Scientist: A phenylalanine sits in a loop of the target, a single-stranded DNA-binding protein from Cytophagales, and our nanobody binds around it in the model.

The target sequence is MKISVEKGEAKGFLPDGRHTVTITRIDEGVSEHQNVPYFAAHMESEDGYVDQRFYNSPAGHPIILSLYAAVGIKPEEGKDLDTKQLVGKHLSVEVSDHSYADPATGNERSIRQATGFRAA

The starting nanobody is QVQLVESGGGLVQAGGSLRLSCAASGFTVSSYSMRWYRQAPGKEREWVAAIIGIRGSTYYADSVKGRFTISRDNAKNTVYLQMNSLKPEDTAVYYCNVQKKLSRYTAENYWGQGTQVTVSA

Backbone model:
């Protein structure tokens, strides 16, 4: 028997607004429809979490660079950034909703976002 | 069936105070993140304050920090927003909200009908 204290199961979503968080996990994947590589950062504090995807694409690269800057990792020209460096880093993020209507019921739903990355 | 009913709005002069109430039914307020939002005419709905989880941690938008206080009374299953030092720019319809988690990434929102707050110069 494994008793999990996994991040997503032990905590709920952070509320809207500015939060100081720790990146505790990085997951990697490829987007379902366009096969764009991404990593997802699990960002948490004692009051909850938010997961944010970062796409390894021309449009996503400035956003990734802002994340690294916020955690104090300066990109070096000609060197790849390692997403493992992010684990354990602290930063300030803005948490907000992207709202949409559930097509089946019309109820308002939200996807939770982290943006506005700053040094903690 | 989740229901949220706001009350306590009204007309007040700048510098005054109001206390809003959000009576909840169909769930226990201490088990969820409870939030206040507001919407002025012609503007997008804006988050104001939240009180979350068993710990009752509180969060505020920068525009209201130090002036507004969110609290709850678990015995009455009610959330409050104490609004002090009110300004004309606080004029809006105030909505109570609860979010119920659906997945790691998504939630379903429930809203009250809103209560009008008008702050005259």
């Amino acid at each position: 028997m494994k008793i999990s204290v996994e991040k997503g199961e032990a905590k709920g979503f952070l509320p809207d607004g500015r939060h100081t968080v720790t990146i505790t996990r990085i997951d990697e994947g490829v987007s379902e429809h366009q096969n764009v590589p991404y990593f997802a950062a699990h960002m948490e504090s004692e009051d909850g979490y938010v997961d944010q995807r970062f796409y390894n694409s021309p449009a996503g690269h400035p956003i990734i660079l802002s994340l690294y800057a916020a955690v104090g990792i300066k990109p070096e020209e000609g060197k790849d950034l390692d997403t493992k460096q992010l684990v354990g880093k602290h930063l300030s993020v803005e948490v907000s909703d992207h709202s949409y209507a559930d097509p089946a019921t019309g109820n308002e739903r939200s996807i939770r976002q982290a943006t506005g990355f700053r040094a903690a | 069936q989740v229901q949220l009913v706001e009350s306590g709005g009204g007309l007040v002069q700048a510098g005054g105070s109001l206390r809003l109430s959000c009576a909840a039914s169909g769930f226990t307020v201490s088990s969820y993140s409870m939030r206040w939002y507001r919407q002025a005419p012609g503007k997008e709905r804006e988050w104001v304050a939240a009180i979350i989880g068993i710990r009752g941690s509180t969060y505020y938008a920068d525009s209201v920090k130090g002036r507004f206080t969110i609290s709850r009374d678990n015995a009455k299953n009610t959330v409050y927003l104490q609004m002090n030092s009110l300004k004309p720019e606080d004029t809006a319809v105030y909505y109570c909200n609860v979010q119920k988690k659906l997945s790691r990434y998504t939630a379903e929102n429930y809203w009250g009908q809103g209560t009008q707050v008008t702050v005259s110069a």

What does the interface look like?

Colleague: All structures and binding outcomes here are computed, with no experiment behind them. Numbering runs sequentially along each chain, without an antibody scheme. The phenylalanine is target Phe13. The binder's CDR2 faces target Pro15, Glu46 and Asp47, while CDR3 makes backbone hydrogen bonds along target residues 108 to 112.

Scientist: The first round mutates the binder's CDR3, Ser103 to Leu and Tyr105 to Gln. What happens?

Colleague: Predicted binding is weaker, so the start remains the running best. Leu103 loses serine's faint contact with target Phe13 and Tyr49. Gln105 keeps tyrosine's backbone bond to target Arg112 and adds a hydrogen bond to target Asp51's backbone. However, binder Arg104 loses its salt bridges to target Asp27 and Asp51, which may outweigh that gain.

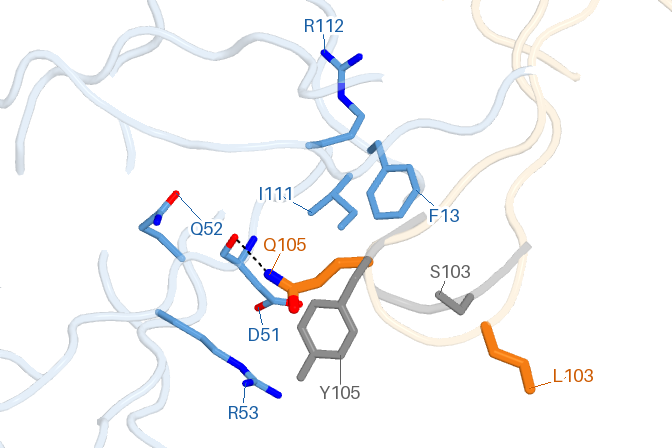
Ser103 to Leu and Tyr105 to Gln, with old side chains gray, new ones orange, and target residues including Phe13, Asp51 and Arg112 blue. Each close-up shows one of several predicted models, with close polar atoms joined by dashes; the description keeps to bonds found in a majority of the models.

Scientist: What about Leu102 to Lys with Arg104 to Lys, also in CDR3?

Colleague: That design is predicted to bind far more weakly and is dropped. Leu102 packed against target Arg109, and Arg104 bridged target Asp27 and Asp51. The mutant has no reliable pose, so explanations are tentative: Lys102 might repel that arginine, or Lys104 might span two carboxylates poorly.

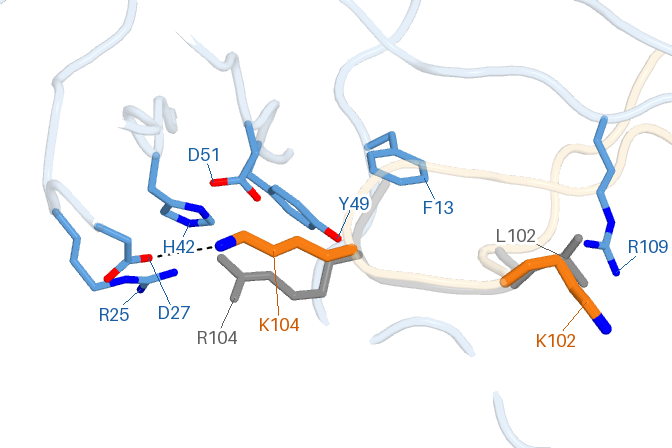
Leu102 to Lys and Arg104 to Lys, with target Asp27, Asp51 and Arg109.

Scientist: And Arg35 to Gln in CDR1, with Glu108 to Asp in CDR3?

Colleague: Predicted binding is about the same, and the start stays. Gln35 gives up salt bridges to target Asp16 and Asp97 but escapes the like charge of target Arg112. Binder Asp108 trades glutamate's hydrogen bond to target Asn107 for a salt bridge with target Arg109. The effects may cancel.

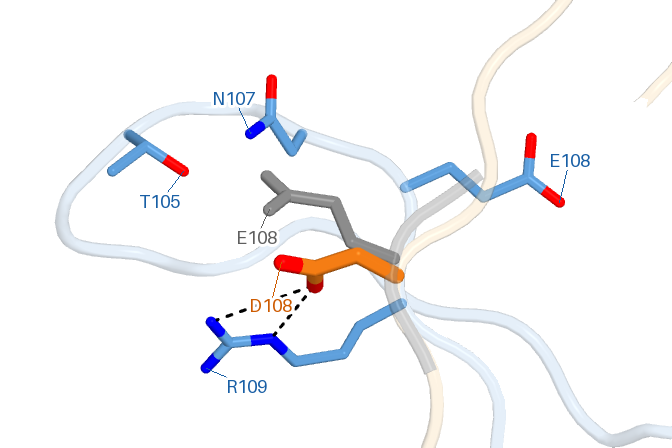
Glu108 to Asp, with target Asn107 and Arg109.

Scientist: Suppose we take Tyr59 to Asp in CDR2 and Glu108 to Asn in CDR3.

Colleague: The pair is computed to be strongly unfavorable and is discarded. Tyr59 lay against target Pro15, His19 and Asp47, hydrogen-bonding to the last. Aspartate would remove that ring and put acid beside acid, while Asn108 removes a charge near target Arg109. The mutant's placement is too uncertain to confirm either.

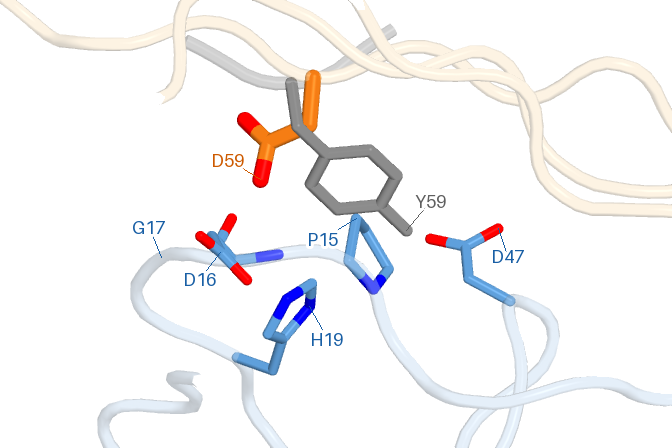
Tyr59 to Asp, with target Pro15, His19 and Asp47.

Scientist: How do Leu102 to Ile and Tyr105 to His fare in CDR3?

Colleague: They leave predicted binding essentially unchanged and are not kept. Isoleucine packs against target Arg109 as leucine did. His105 loses the packing on target Asp51 but retains the backbone bond to target Arg112, suggesting tyrosine's ring is dispensable.

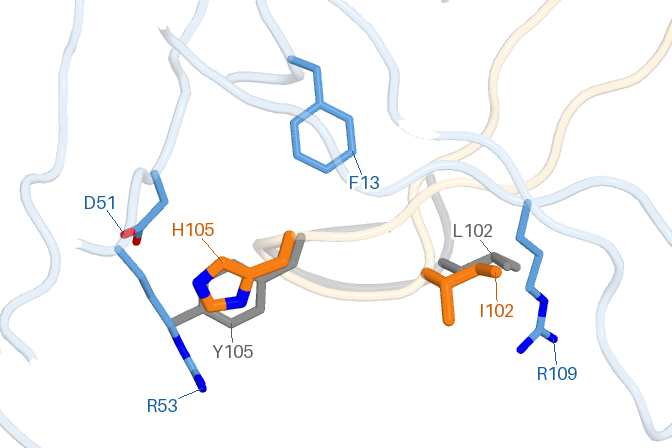
Leu102 to Ile and Tyr105 to His, with target Asp51 and Arg109.

Scientist: Next come Ser33 to Gln in CDR1 and Thr106 to Val in CDR3.

Colleague: This design is predicted to bind more tightly and becomes the running best. Serine only grazed target Phe13, whereas the longer glutamine hydrogen-bonds to its backbone and packs against target Pro15. Val106 replaces threonine's glancing contacts with packing on target Arg109, which also gains a salt bridge from binder Glu108. Either mutation could be responsible.

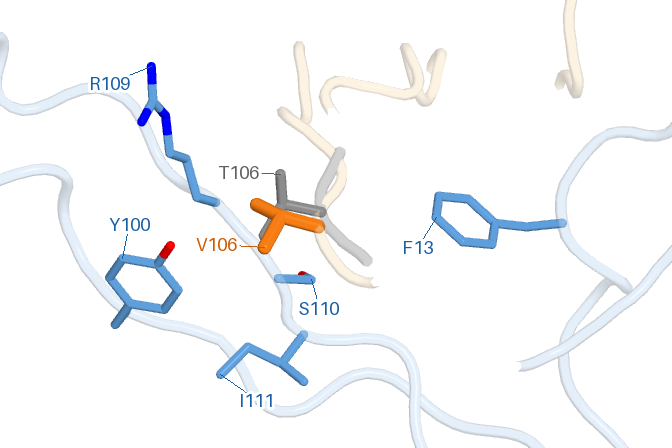
Thr106 to Val, with target Phe13, Arg109 and Ile111.

Scientist: From there, what do Val106 to Ser and Asn109 to Tyr do in CDR3?

Colleague: Predicted binding hardly moves, so the running best stands. Ser106 loses the packing on target Arg109. Binder Tyr109 swaps asparagine's side-chain hydrogen bonds to target Glu108 and Ser110 for bonds to target Asp97 and Arg112. Binder Tyr37 and Gln99 each lose a hydrogen bond, so it looks like an even exchange.

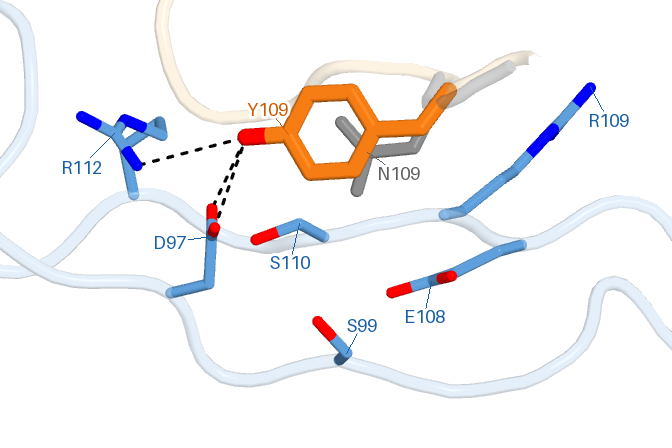
Asn109 to Tyr, with target Asp97, Glu108, Ser110 and Arg112.

Scientist: In CDR2, what about Ile52 to Val and Gly53 to Lys?

Colleague: Together they are predicted to strengthen binding, and both carry forward. Ile52 had only light contact in the running best, but the smaller valine settles against target Pro15 and Asp47. Lys53 reaches target Lys11, where glycine made no lasting contact, presumably packing through its hydrocarbon stem. Binder Ala50 also regains its packing on target Pro15.

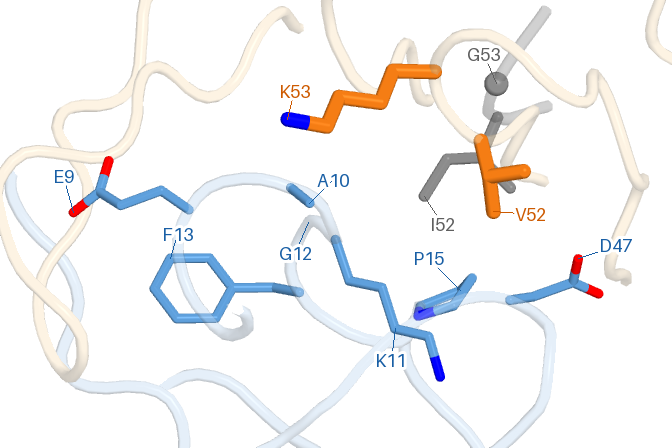
Ile52 to Val and Gly53 to Lys, with target Lys11, Pro15 and Asp47.

Scientist: What if we revert Lys53 to Gly in CDR2 and Val106 to Thr in CDR3?

Colleague: The result is predicted to bind more weakly, so lysine and valine stay. The reversions lose packing on target Lys11 and Arg109 respectively, and binder Val52 slips off target Asp47. Hydrogen bonds gained elsewhere apparently don't compensate.

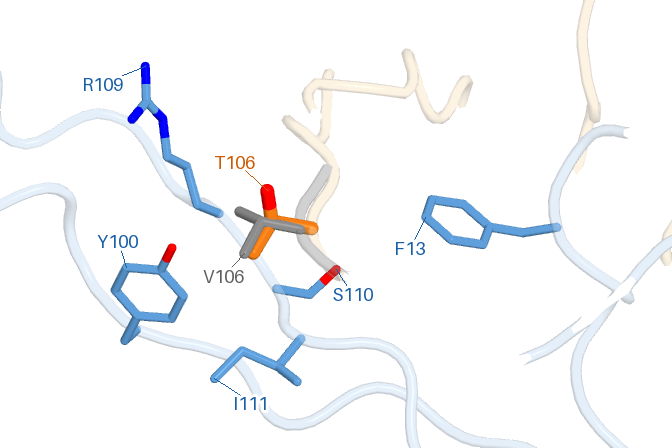
Val106 to Thr, with target Phe13, Arg109 and Ile111.

Scientist: And Gln99 to Asn with Asn109 to Tyr, both in CDR3?

Colleague: They are computed to be unfavorable and are set aside. The shorter Asn99 loses glutamine's hydrogen bond to target Asp97, while Tyr109 bonds there in place of its old partners. Gln99's bond also vanished in the earlier, neutral Tyr109 round, so that loss alone doesn't explain this.

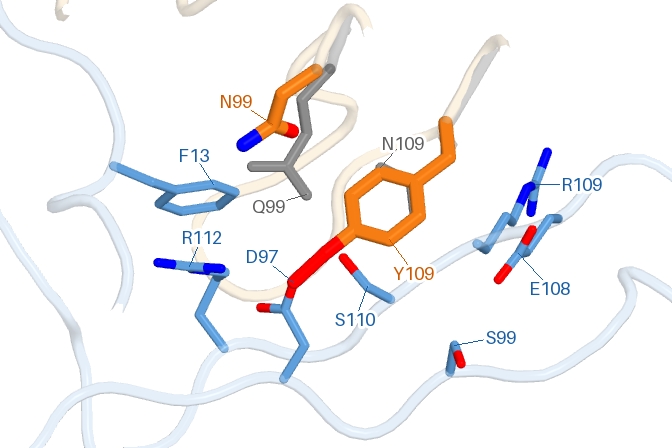
Gln99 to Asn and Asn109 to Tyr, with target Asp97, Glu108 and Ser110.

Scientist: Take Val52 to Leu and Lys53 to Gly in CDR2.

Colleague: Predicted binding weakens, and the running best holds. Leucine keeps valine's contacts with target Pro15 and Asp47, but binder Ala50 loses its own with Pro15, and Gly53 leaves target Lys11. Both returns to glycine fare worse, which points toward lysine, though neither isolates it.

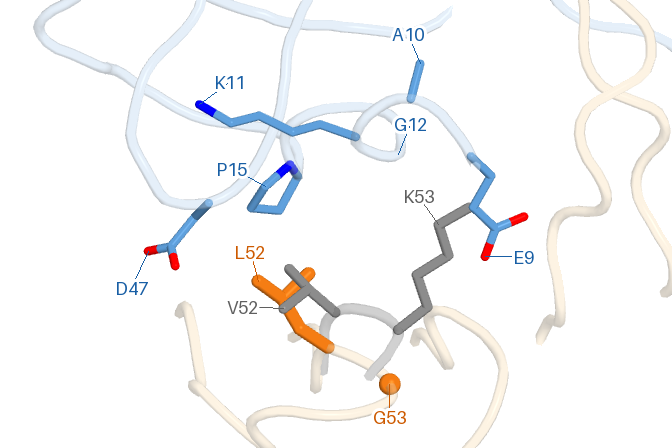
Val52 to Leu and Lys53 to Gly, with target Lys11, Pro15 and Asp47.

Scientist: How about two new charges in CDR3, Ser103 to Asp and Asn109 to Arg?

Colleague: They are predicted to weaken binding and are not adopted. Asp103, like serine, only brushes target Phe13 and Tyr49. Binder Arg109 loses asparagine's hydrogen bond to target Ser110 and forms a salt bridge with target Glu108, while framework Arg45 loses its bridge to that glutamate. The two binder arginines may compete for one partner.

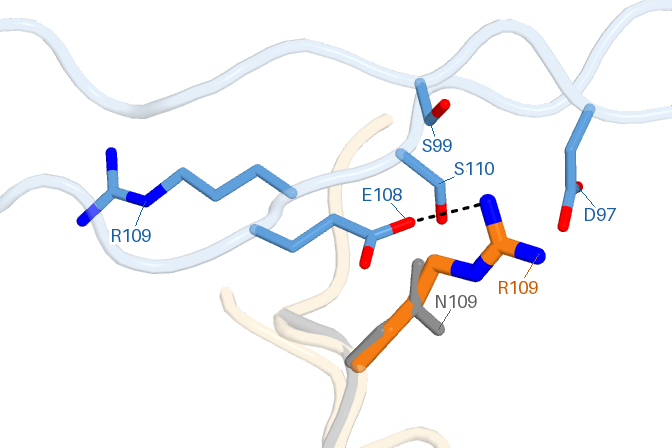
Asn109 to Arg, with target Glu108 and Ser110.

Scientist: What comes of Gln33 to Ser in CDR1 with Asn109 to His in CDR3?

Colleague: Weaker predicted binding, so neither is kept. Ser33 cannot reach the target Phe13 backbone or Pro15 as glutamine did. His109 keeps the hydrogen bond to target Ser110 but loses the side-chain bond to target Glu108. Binder Arg35 also loses both salt bridges, so the cost may be spread around.

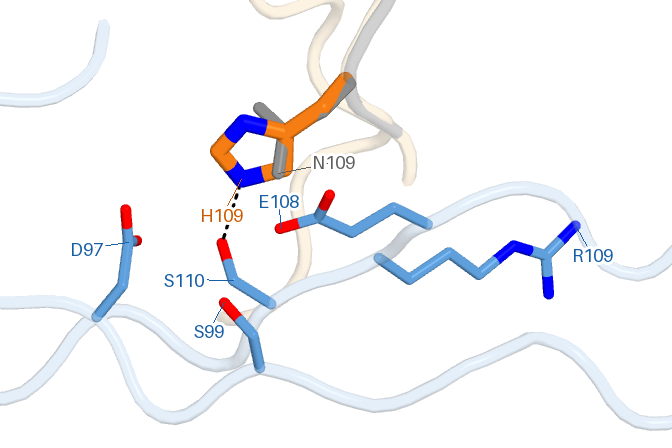
Asn109 to His, with target Glu108, Arg109 and Ser110.

Scientist: And Ser57 to Met in CDR2, with Lys101 to Gln in CDR3?

Colleague: This pair is computed to be unfavorable, leaving the running best in place. Methionine packs against target Asp47 but cannot replace serine's hydrogen bond to it, and binder Val52 loses contact there. Gln101 preserves lysine's packing on target Phe13 and bond to target Tyr49. I suspect the lost hydroxyl, though the lost charge could matter.

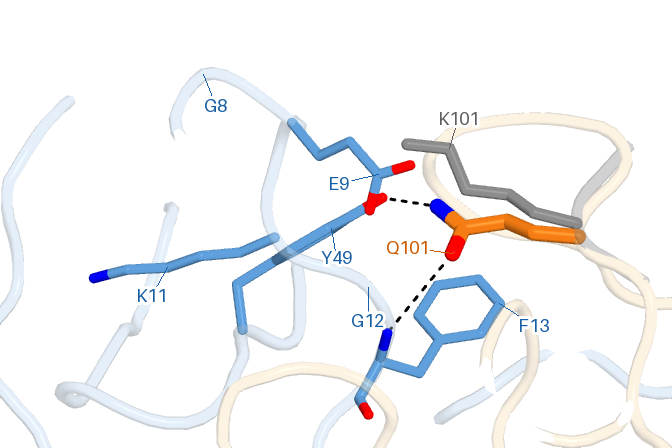
Lys101 to Gln, with target Glu9, Phe13 and Tyr49.

Scientist: What about larger side chains, Val52 to Tyr in CDR2 and Val106 to Ile in CDR3?

Colleague: The design is predicted to bind more weakly, and both valines stay. Ile106 still packs on target Arg109, and Tyr52 keeps valine's contacts while adding a hydrogen bond to target Asp47's backbone. But binder Gln33 loses its bond to target Phe13, and binder Ala50 leaves target Pro15. The ring may crowd its neighbors.

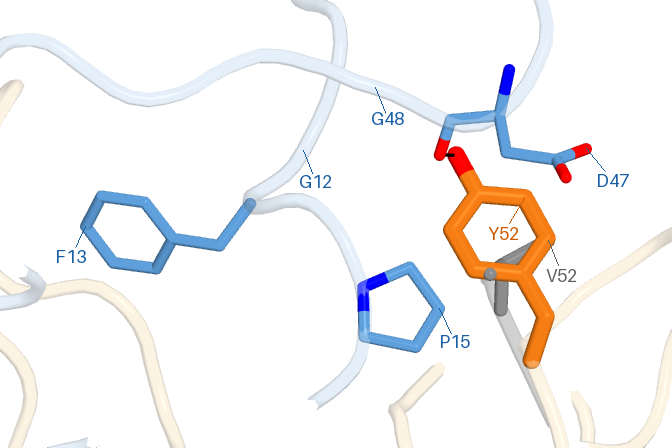
Val52 to Tyr, with target Phe13, Pro15 and Asp47.

Scientist: And Lys100 to Arg with Tyr105 to Asn, in CDR3?

Colleague: Predicted binding is stronger, making this the running best. Neither residue at binder position 100 holds a target contact. Asn105 keeps the backbone bond to target Arg112 but sheds tyrosine's packing on target Asp51 and Arg53, and binder Glu108 loses its salt bridge. The contacts don't explain the gain.

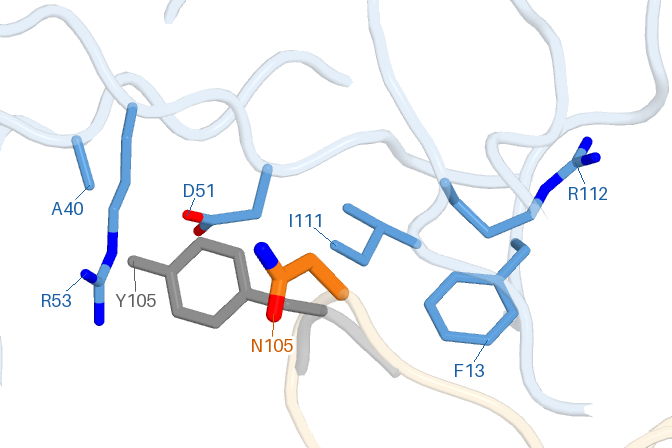
Tyr105 to Asn, with target Asp51, Arg53 and Arg112.

Scientist: Which design is best overall?

Colleague: That one, carrying Gln33, Val52, Lys53, Arg100, Asn105 and Val106. It is predicted to bind far more tightly than the start, with a confidently modelled interface.

Its sequence is QVQLVESGGGLVQAGGSLRLSCAASGFTVSSYQMRWYRQAPGKEREWVAAIVKIRGSTYYADSVKGRFTISRDNAKNTVYLQMNSLKPEDTAVYYCNVQRKLSRNVAENYWGQGTQVTVSA

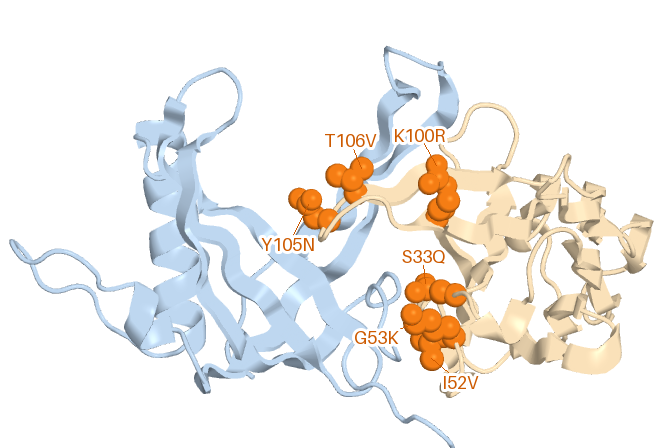
The final complex, with the target pale blue, the binder pale orange, and side chains that differ from the start as orange spheres.

Scientist: So what does this target want from a binder?

Colleague: The mutations came in pairs, so individual credit is uncertain. Around target Phe13 and Pro15, the predictions favor a long hydrogen-bonding side chain at binder position 33, a compact hydrophobic one at 52, and lysine at 53 reaching target residues 9 to 11. The target's acids suit hydroxyls and positive charges: binder Ser57 and Tyr59 at Asp47, Arg55 at Glu46 and Asp47, and Arg104 at Asp27 and Asp51.

Along the target strand, they favor backbone bonds from binder positions 105, 107 and 109, asparagine at 109, and a hydrophobic residue at 102 against target Arg109. They argue against bulk at binder position 52, losing the hydroxyl at 57, or adding a rival to binder Arg45. Most of all, they disfavor the pairs that put an acid at binder position 59 or lysines at 102 and 104.